# Mutations in a minibinder against an Acidobacteriota pyridoxamine 5'-phosphate oxidase N-terminal domain-containing protein

Target sequence: MARLPTKMKRFCDEQKLLRLAYVDRQGYPRVMPLWFVRLGEQFIVGTEASSIKWRHLRRRPKVGWVIDGGTQAEGYLGVSFWGTAEPVTDRRLHRRAFRALGMKYFGSTDHPTFLELYAQPESILIRLTPRRFFTWDYTS

Starting binder, 64 residues: MSRAERRRLERIGRPKALRMLPTLTQEQKELVVIQAGAAVEDGAATPTVRELFKVVRADLRAAQ

Predicted structure:
Amino acid sequence: MARLPTKMKRFCDEQKLLRLAYVDRQGYPRVMPLWFVRLGEQFIVGTEASSIKWRHLRRRPKVGWVIDGGTQAEGYLGVSFWGTAEPVTDRRLHRRAFRALGMKYFGSTDHPTFLELYAQPESILIRLTPRRFFTWDYTS
Amino acid sequence: MSRAERRRLERIGRPKALRMLPTLTQEQKELVVIQAGAAVEDGAATPTVRELFKVVRADLRAAQ
Repeated sequence: MARLPTKMKRFCDEQKLLRLAYVDRQGYPRVMPLWFVRLGEQFIVGTEASSIKWRHLRRRPKVGWVIDGGTQAEGYLGVSFWGTAEPVTDRRLHRRAFRALGMKYFGSTDHPTFLELYAQPESILIRLTPRRFFTWDYTS
Repeated sequence: MSRAERRRLERIGRPKALRMLPTLTQEQKELVVIQAGAAVEDGAATPTVRELFKVVRADLRAAQ
């Protein structure tokens, strides 16, 4: 699989939400906006171990996600991925992603509101691994 | 929530996550309500996360 271009990596890092698509047990596509960080070629999101989203992802790990932006005046750009969702069980990766999330959204890992969202007993991180992607860039 | 009710909850030791909301920027509040709302929709929000969702959403509506 080709690597994501450097411009698109930078663009993803500047965006605050990705739109995660997954299939529920009834076969319906579900789409939800989530905070995320990119680490290398992978994307990390948070959820709760007891969440409906995670229950579906455990059984149906094939997912899609989109990160997009731009304006009419400047042009639109984005990237659409498909790949797999897996729990982050490696403690070193978990710490890196947790720190990156805190820094991206709060500038700190110490803000109590961040900790309430990401540092509870039920908190888990999910690793999104791209298998394929498609980009568009009409900004230039 | 009324100003008096907010002050009462502050006096009785509201969770830090709620007490520190005034330190957030407008954008941070918008992003927090989205993430907390996802947890509520997923049926996995703790009581504090449910309250966070309600309070921040109300705060954002009042600012419009």

The binder's second helix lies across target Leu17, Met32, Pro33 and Trp35, ending near Ser51, Ile52 and Lys53. Its first and third helices meet the target's largely helical stretch from His111 to Leu117.

All structures and effects described here are computational predictions of the binding interface, not measurements. Each step mutates the reference, meaning the best design so far.

## Step 1: glycine 43 to glutamine

Binder Gly43, in a loop, only grazes target Ile52. With glutamine, predicted affinity increases, and this design becomes the reference. Gln43 rests against Ile52. The first helix also changes its contacts: binder Met20 gains target Thr113 and Glu116, while binder Lys16 and Ala17 lose theirs. Either change could contribute.

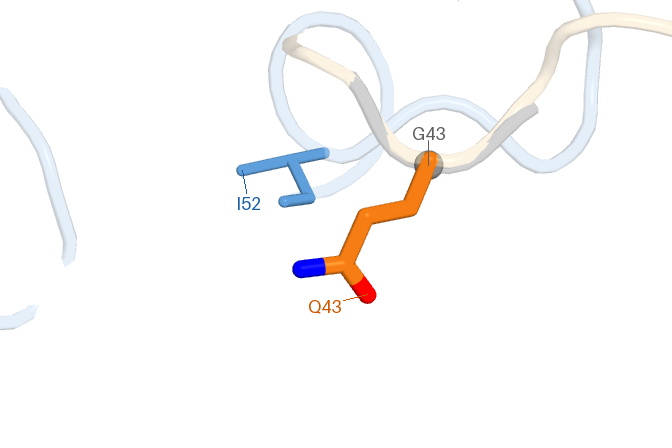
Glycine 43 to glutamine beside target Ile52, with the old side chain gray, the new one orange and target residues blue. These views use one predicted model apiece and draw its polar contacts as dashes; the description keeps to bonds found in a majority of the models.

## Step 2: proline 15 to lysine

Pro15, in the binder's first helix, has no stable target contact. The mutant is expected to be a stronger binder and is carried forward. Lys15 makes no stable contact either, and binder Thr46 loses a hydrogen bond to target Glu116. Contacts do not explain the gain, though lysine generally suits a helix better than proline.

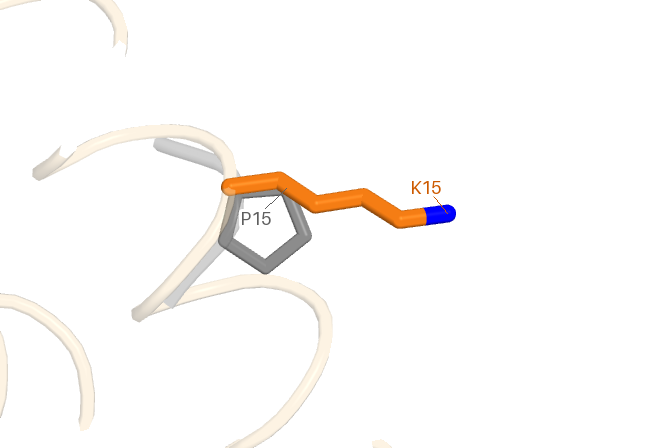
Proline 15 to lysine, with no target residue close enough to draw.

## Step 3: leucine 24 to valine

Binder Leu24 sits in a loop against target Thr113. Predicted affinity decreases with valine, so leucine stays. Val24 only brushes target Phe106, His111 and Thr113, and is probably too short to fill this space.

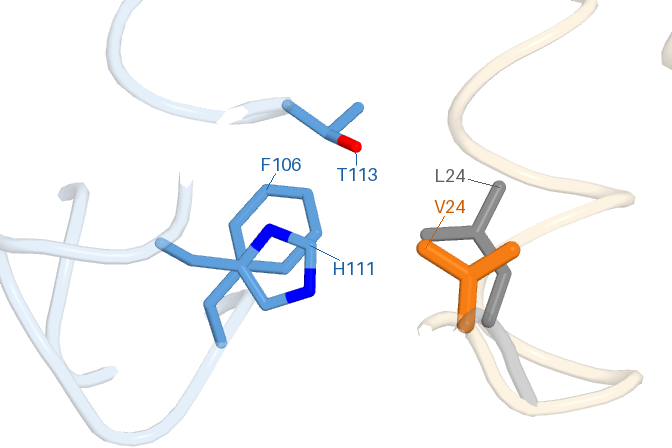
Leucine 24 to valine, with target Phe106, His111 and Thr113.

## Step 4: valine 49 to lysine

From the third helix, binder Val49 contacts target Glu116 and Leu117. Lysine is expected to make a much weaker binder and is rejected. It keeps Leu117 and forms a salt bridge with target Glu48, but loses Glu116. The ion pair may not repay the cost of placing a charge against a nonpolar surface.

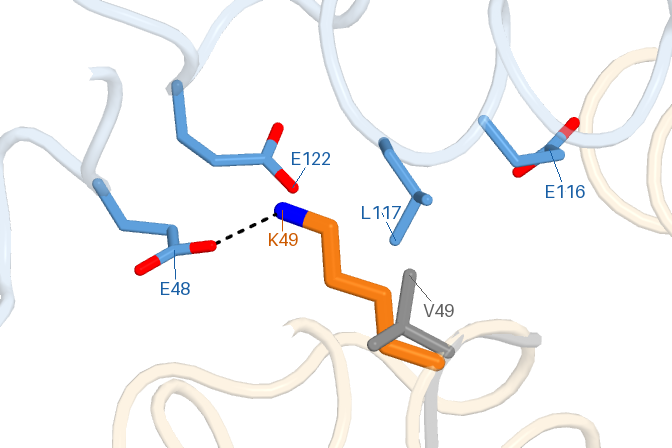
Valine 49 to lysine, with target Glu48, Glu116, Leu117 and Glu122.

## Step 5: glutamate 27 to glutamine

Glu27, in the binder's second helix, lightly touches target Lys16. Predicted affinity is essentially unchanged, and the reference stands. Gln27 makes the same marginal contact, suggesting that the negative charge contributes little.

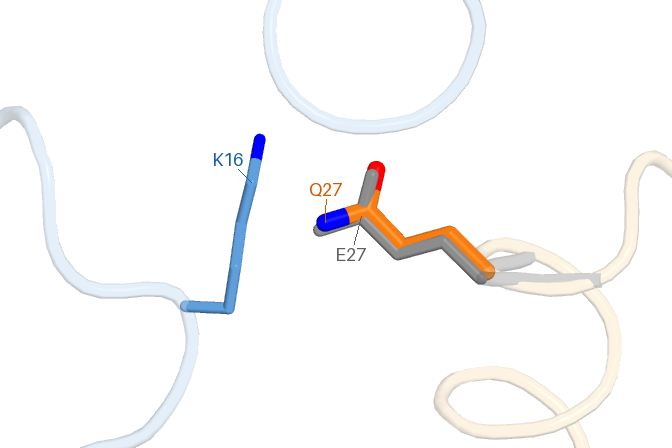
Glutamate 27 to glutamine, with target Lys16.

## Step 6: leucine 31 to phenylalanine

Binder Leu31, in the second helix, nestles among target Lys16, Leu17, Trp35 and Tyr105, with a backbone hydrogen bond to Trp35. Phenylalanine sharply decreases predicted affinity and is discarded. Phe31 loses Tyr105 but keeps the rest, so the flat ring probably fits this pocket poorly.

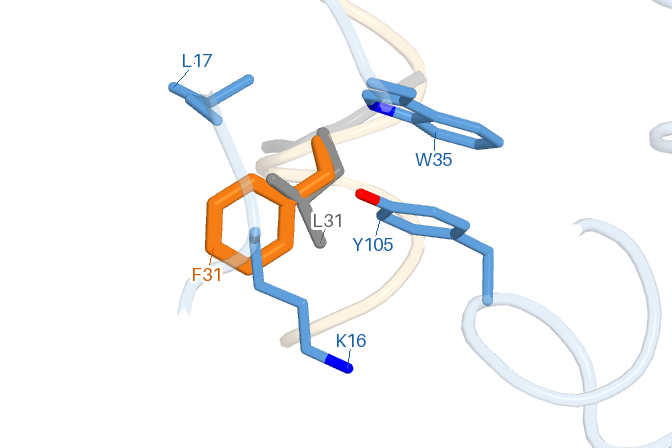
Leucine 31 to phenylalanine, with target Lys16, Leu17, Trp35 and Tyr105.

## Step 7: aspartate 42 to tyrosine

Ending the second helix, binder Asp42 contacts target Ser51, hydrogen-bonds to the backbone of Ile52 and Lys53, and forms a salt bridge with Lys53. The mutant is expected to be a far weaker binder, so aspartate remains. Tyr42 hydrogen-bonds to target Tyr22 and lies against Met32 and Lys53, which apparently cannot replace the lost salt bridge and backbone bonds.

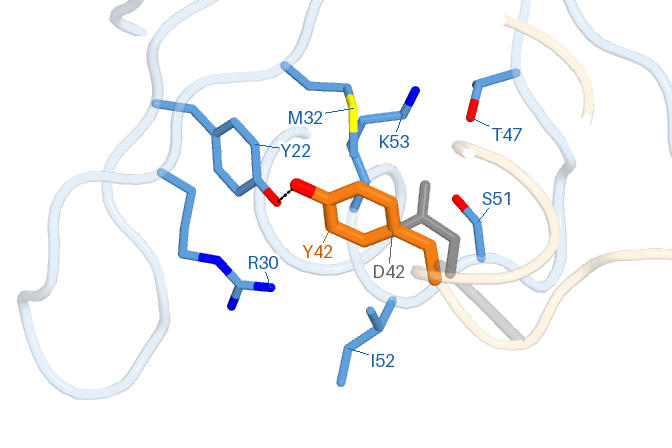
Aspartate 42 to tyrosine, with target residues including Tyr22, Met32, Ser51, Ile52 and Lys53.

## Step 8: methionine 20 to glutamate

Binder Met20, in the first helix, covers target Pro112, Thr113 and Glu116. Predicted affinity decreases steeply, and methionine is kept. Glu20 retains only Pro112, and binder Leu24, Gln28 and Val49 also lose contacts. Reduced nonpolar packing and repulsion from Glu116 are plausible causes.

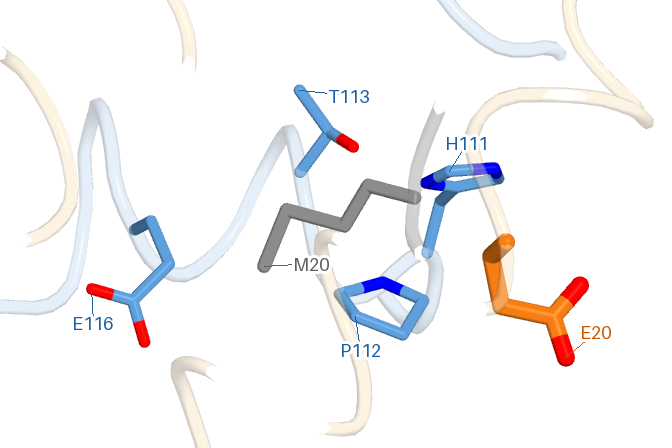
Methionine 20 to glutamate, with target His111, Pro112, Thr113 and Glu116.

## Step 9: glutamine 43 to glycine

This mutation reverses step 1, removing the binder side chain that rests on target Ile52. Predicted affinity barely moves, and Gln43 stays. Gly43 has no stable contact, so with Lys15 present the Ile52 packing seems dispensable, which casts doubt on it as the source of the earlier gain.

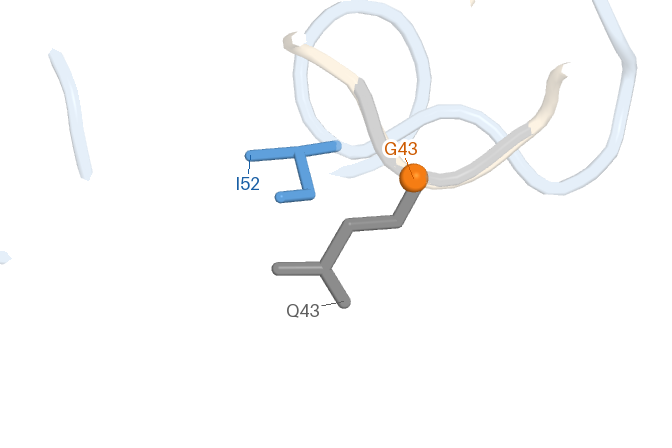
Glutamine 43 to glycine, with target Ile52.

## Step 10: aspartate 42 to glutamate

Binder Asp42 bonds to the backbone of target Ile52 and Lys53 and pairs with the Lys53 charge. Glutamate is expected to give a weaker binder and is not adopted. Glu42 keeps backbone bonds and reaches target Tyr22 but, like tyrosine, loses the salt bridge. Aspartate's shorter length probably positions the charge better.

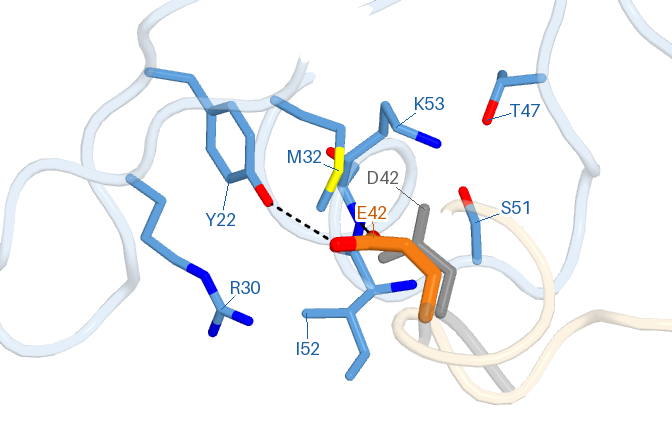
Aspartate 42 to glutamate, with target residues including Tyr22, Ser51, Ile52 and Lys53.

## Step 11: glutamine 35 to isoleucine

Midway along the second helix, binder Gln35 lies against target Trp35 and hydrogen-bonds to its backbone and to Tyr118. Isoleucine leaves predicted affinity about level and is not retained. Ile35 packs against target Leu34, Trp35 and Leu117, perhaps offsetting the lost hydrogen bonds.

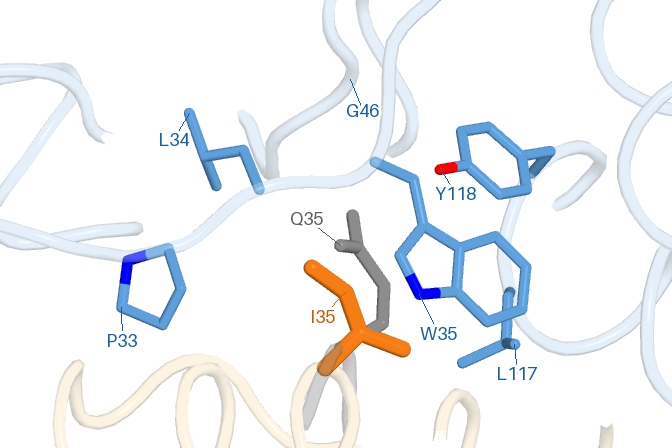
Glutamine 35 to isoleucine, with target residues including Leu34, Trp35, Leu117 and Tyr118.

## Step 12: threonine 23 to leucine

Binder Thr23, ending the first helix, hydrogen-bonds to target His111. The mutant is expected to bind about equally well, and the reference holds. Leu23 bonds to His111 through its backbone and touches target Pro112, so the hydroxyl appears replaceable.

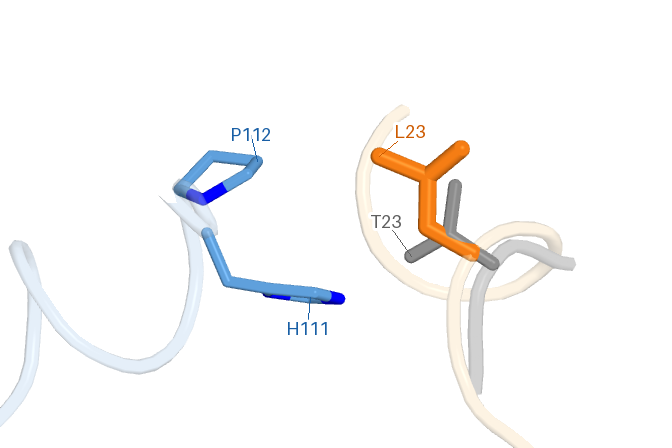
Threonine 23 to leucine, with target His111 and Pro112.

## Step 13: leucine 52 to isoleucine

Leu52, in the binder's third helix, skims target Thr113. No clear change in predicted affinity follows, and leucine remains. Ile52 contacts target Glu116 while binder Leu24 loses Thr113, possibly an even exchange.

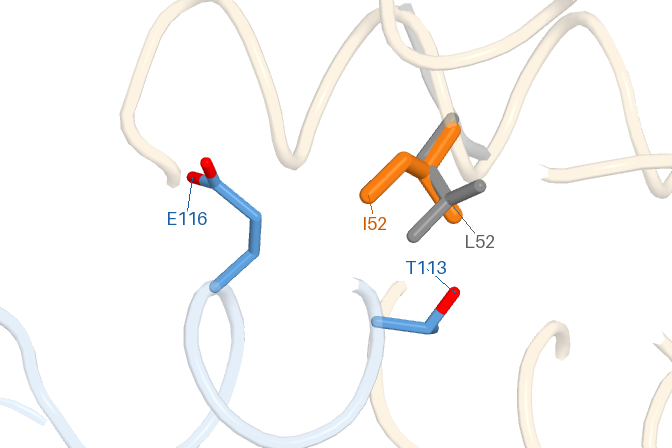
Leucine 52 to isoleucine, with target Thr113 and Glu116.

## Step 14: leucine 31 to methionine

Binder Leu31 occupies the pocket of target Lys16, Leu17, Trp35 and Tyr105. With methionine, predicted affinity decreases, and the mutation is dropped. Like phenylalanine, Met31 loses Tyr105, although its flexibility may explain the smaller penalty.

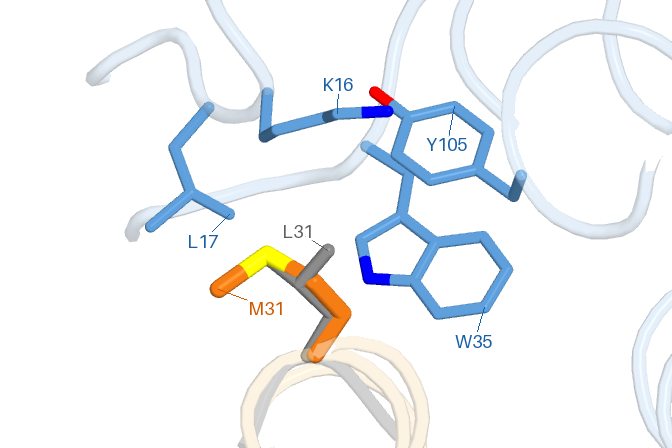
Leucine 31 to methionine, with target Lys16, Leu17, Trp35 and Tyr105.

## Step 15: leucine 21 to alanine

Leu21, in the binder's first helix, makes no lasting target contact. Predicted affinity stays much the same, as does the reference. Ala21 also lacks contacts, consistent with a position outside the interface.

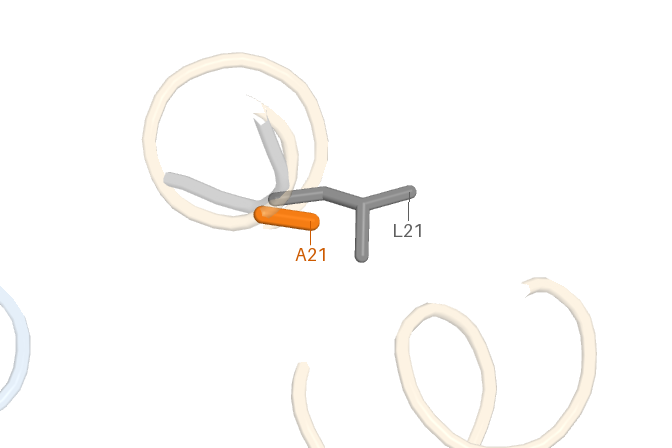
Leucine 21 to alanine, with no target residue near enough to show.

## Step 16: glutamate 27 to isoleucine

Binder Glu27 makes only glancing contact with target Lys16. A weaker binder is expected with isoleucine, so glutamate stays. Ile27 has no stable contact, and binder Val49 loses target Glu116. Since glutamine is tolerated, this position may prefer a long polar side chain, though the contacts explain little.

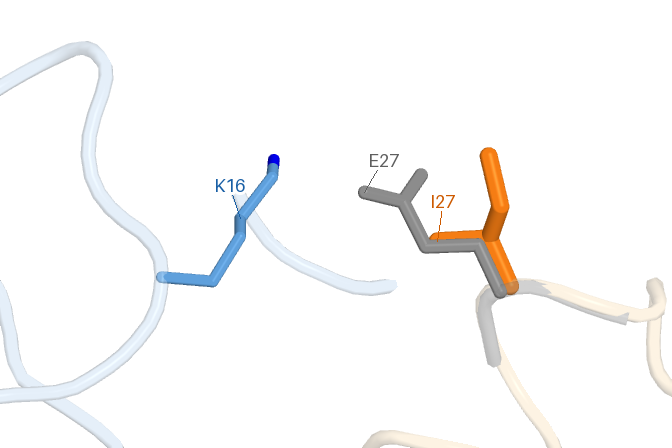
Glutamate 27 to isoleucine, with target Lys16.

## Final design

The best design, from step 2, combines glycine 43 to glutamine with proline 15 to lysine. It is expected to be a much stronger binder than the starting design, and its interface is predicted with confidence.

Final sequence: MSRAERRRLERIGRKKALRMLPTLTQEQKELVVIQAGAAVEDQAATPTVRELFKVVRADLRAAQ

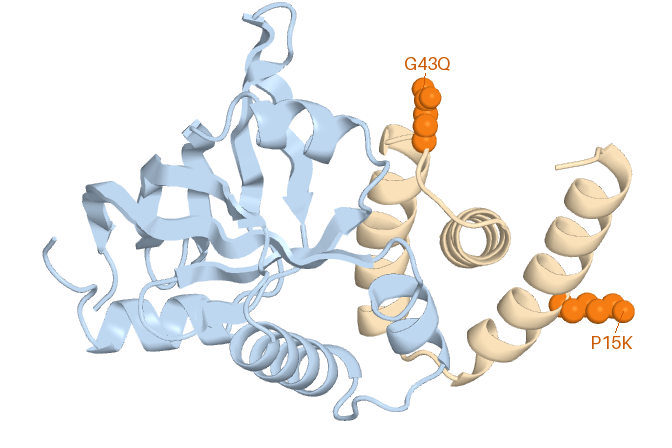
The final complex, with the target pale blue, the binder pale orange and the side chains that differ from the start as orange spheres.

## What the predictions favor

The predictions favor nonpolar side chains of well-matched size: binder Leu31 between target Leu17, Trp35 and Tyr105, Met20 across target Pro112, Thr113 and Glu116, Leu24 on target Thr113, and Val49 on target Leu117. The key polar anchor is binder Asp42, whose short acidic side chain pairs with target Lys53.

Binder positions 21, 23, 35, 43 and 52 tolerate the alternatives tried. Lysine is favored over proline at 15, and a polar residue at 27. The predictions argue against glutamate at 20, lysine at 49, a shorter side chain at 24, phenylalanine or methionine at 31, and longer residues at 42, even when these offer a new hydrogen bond.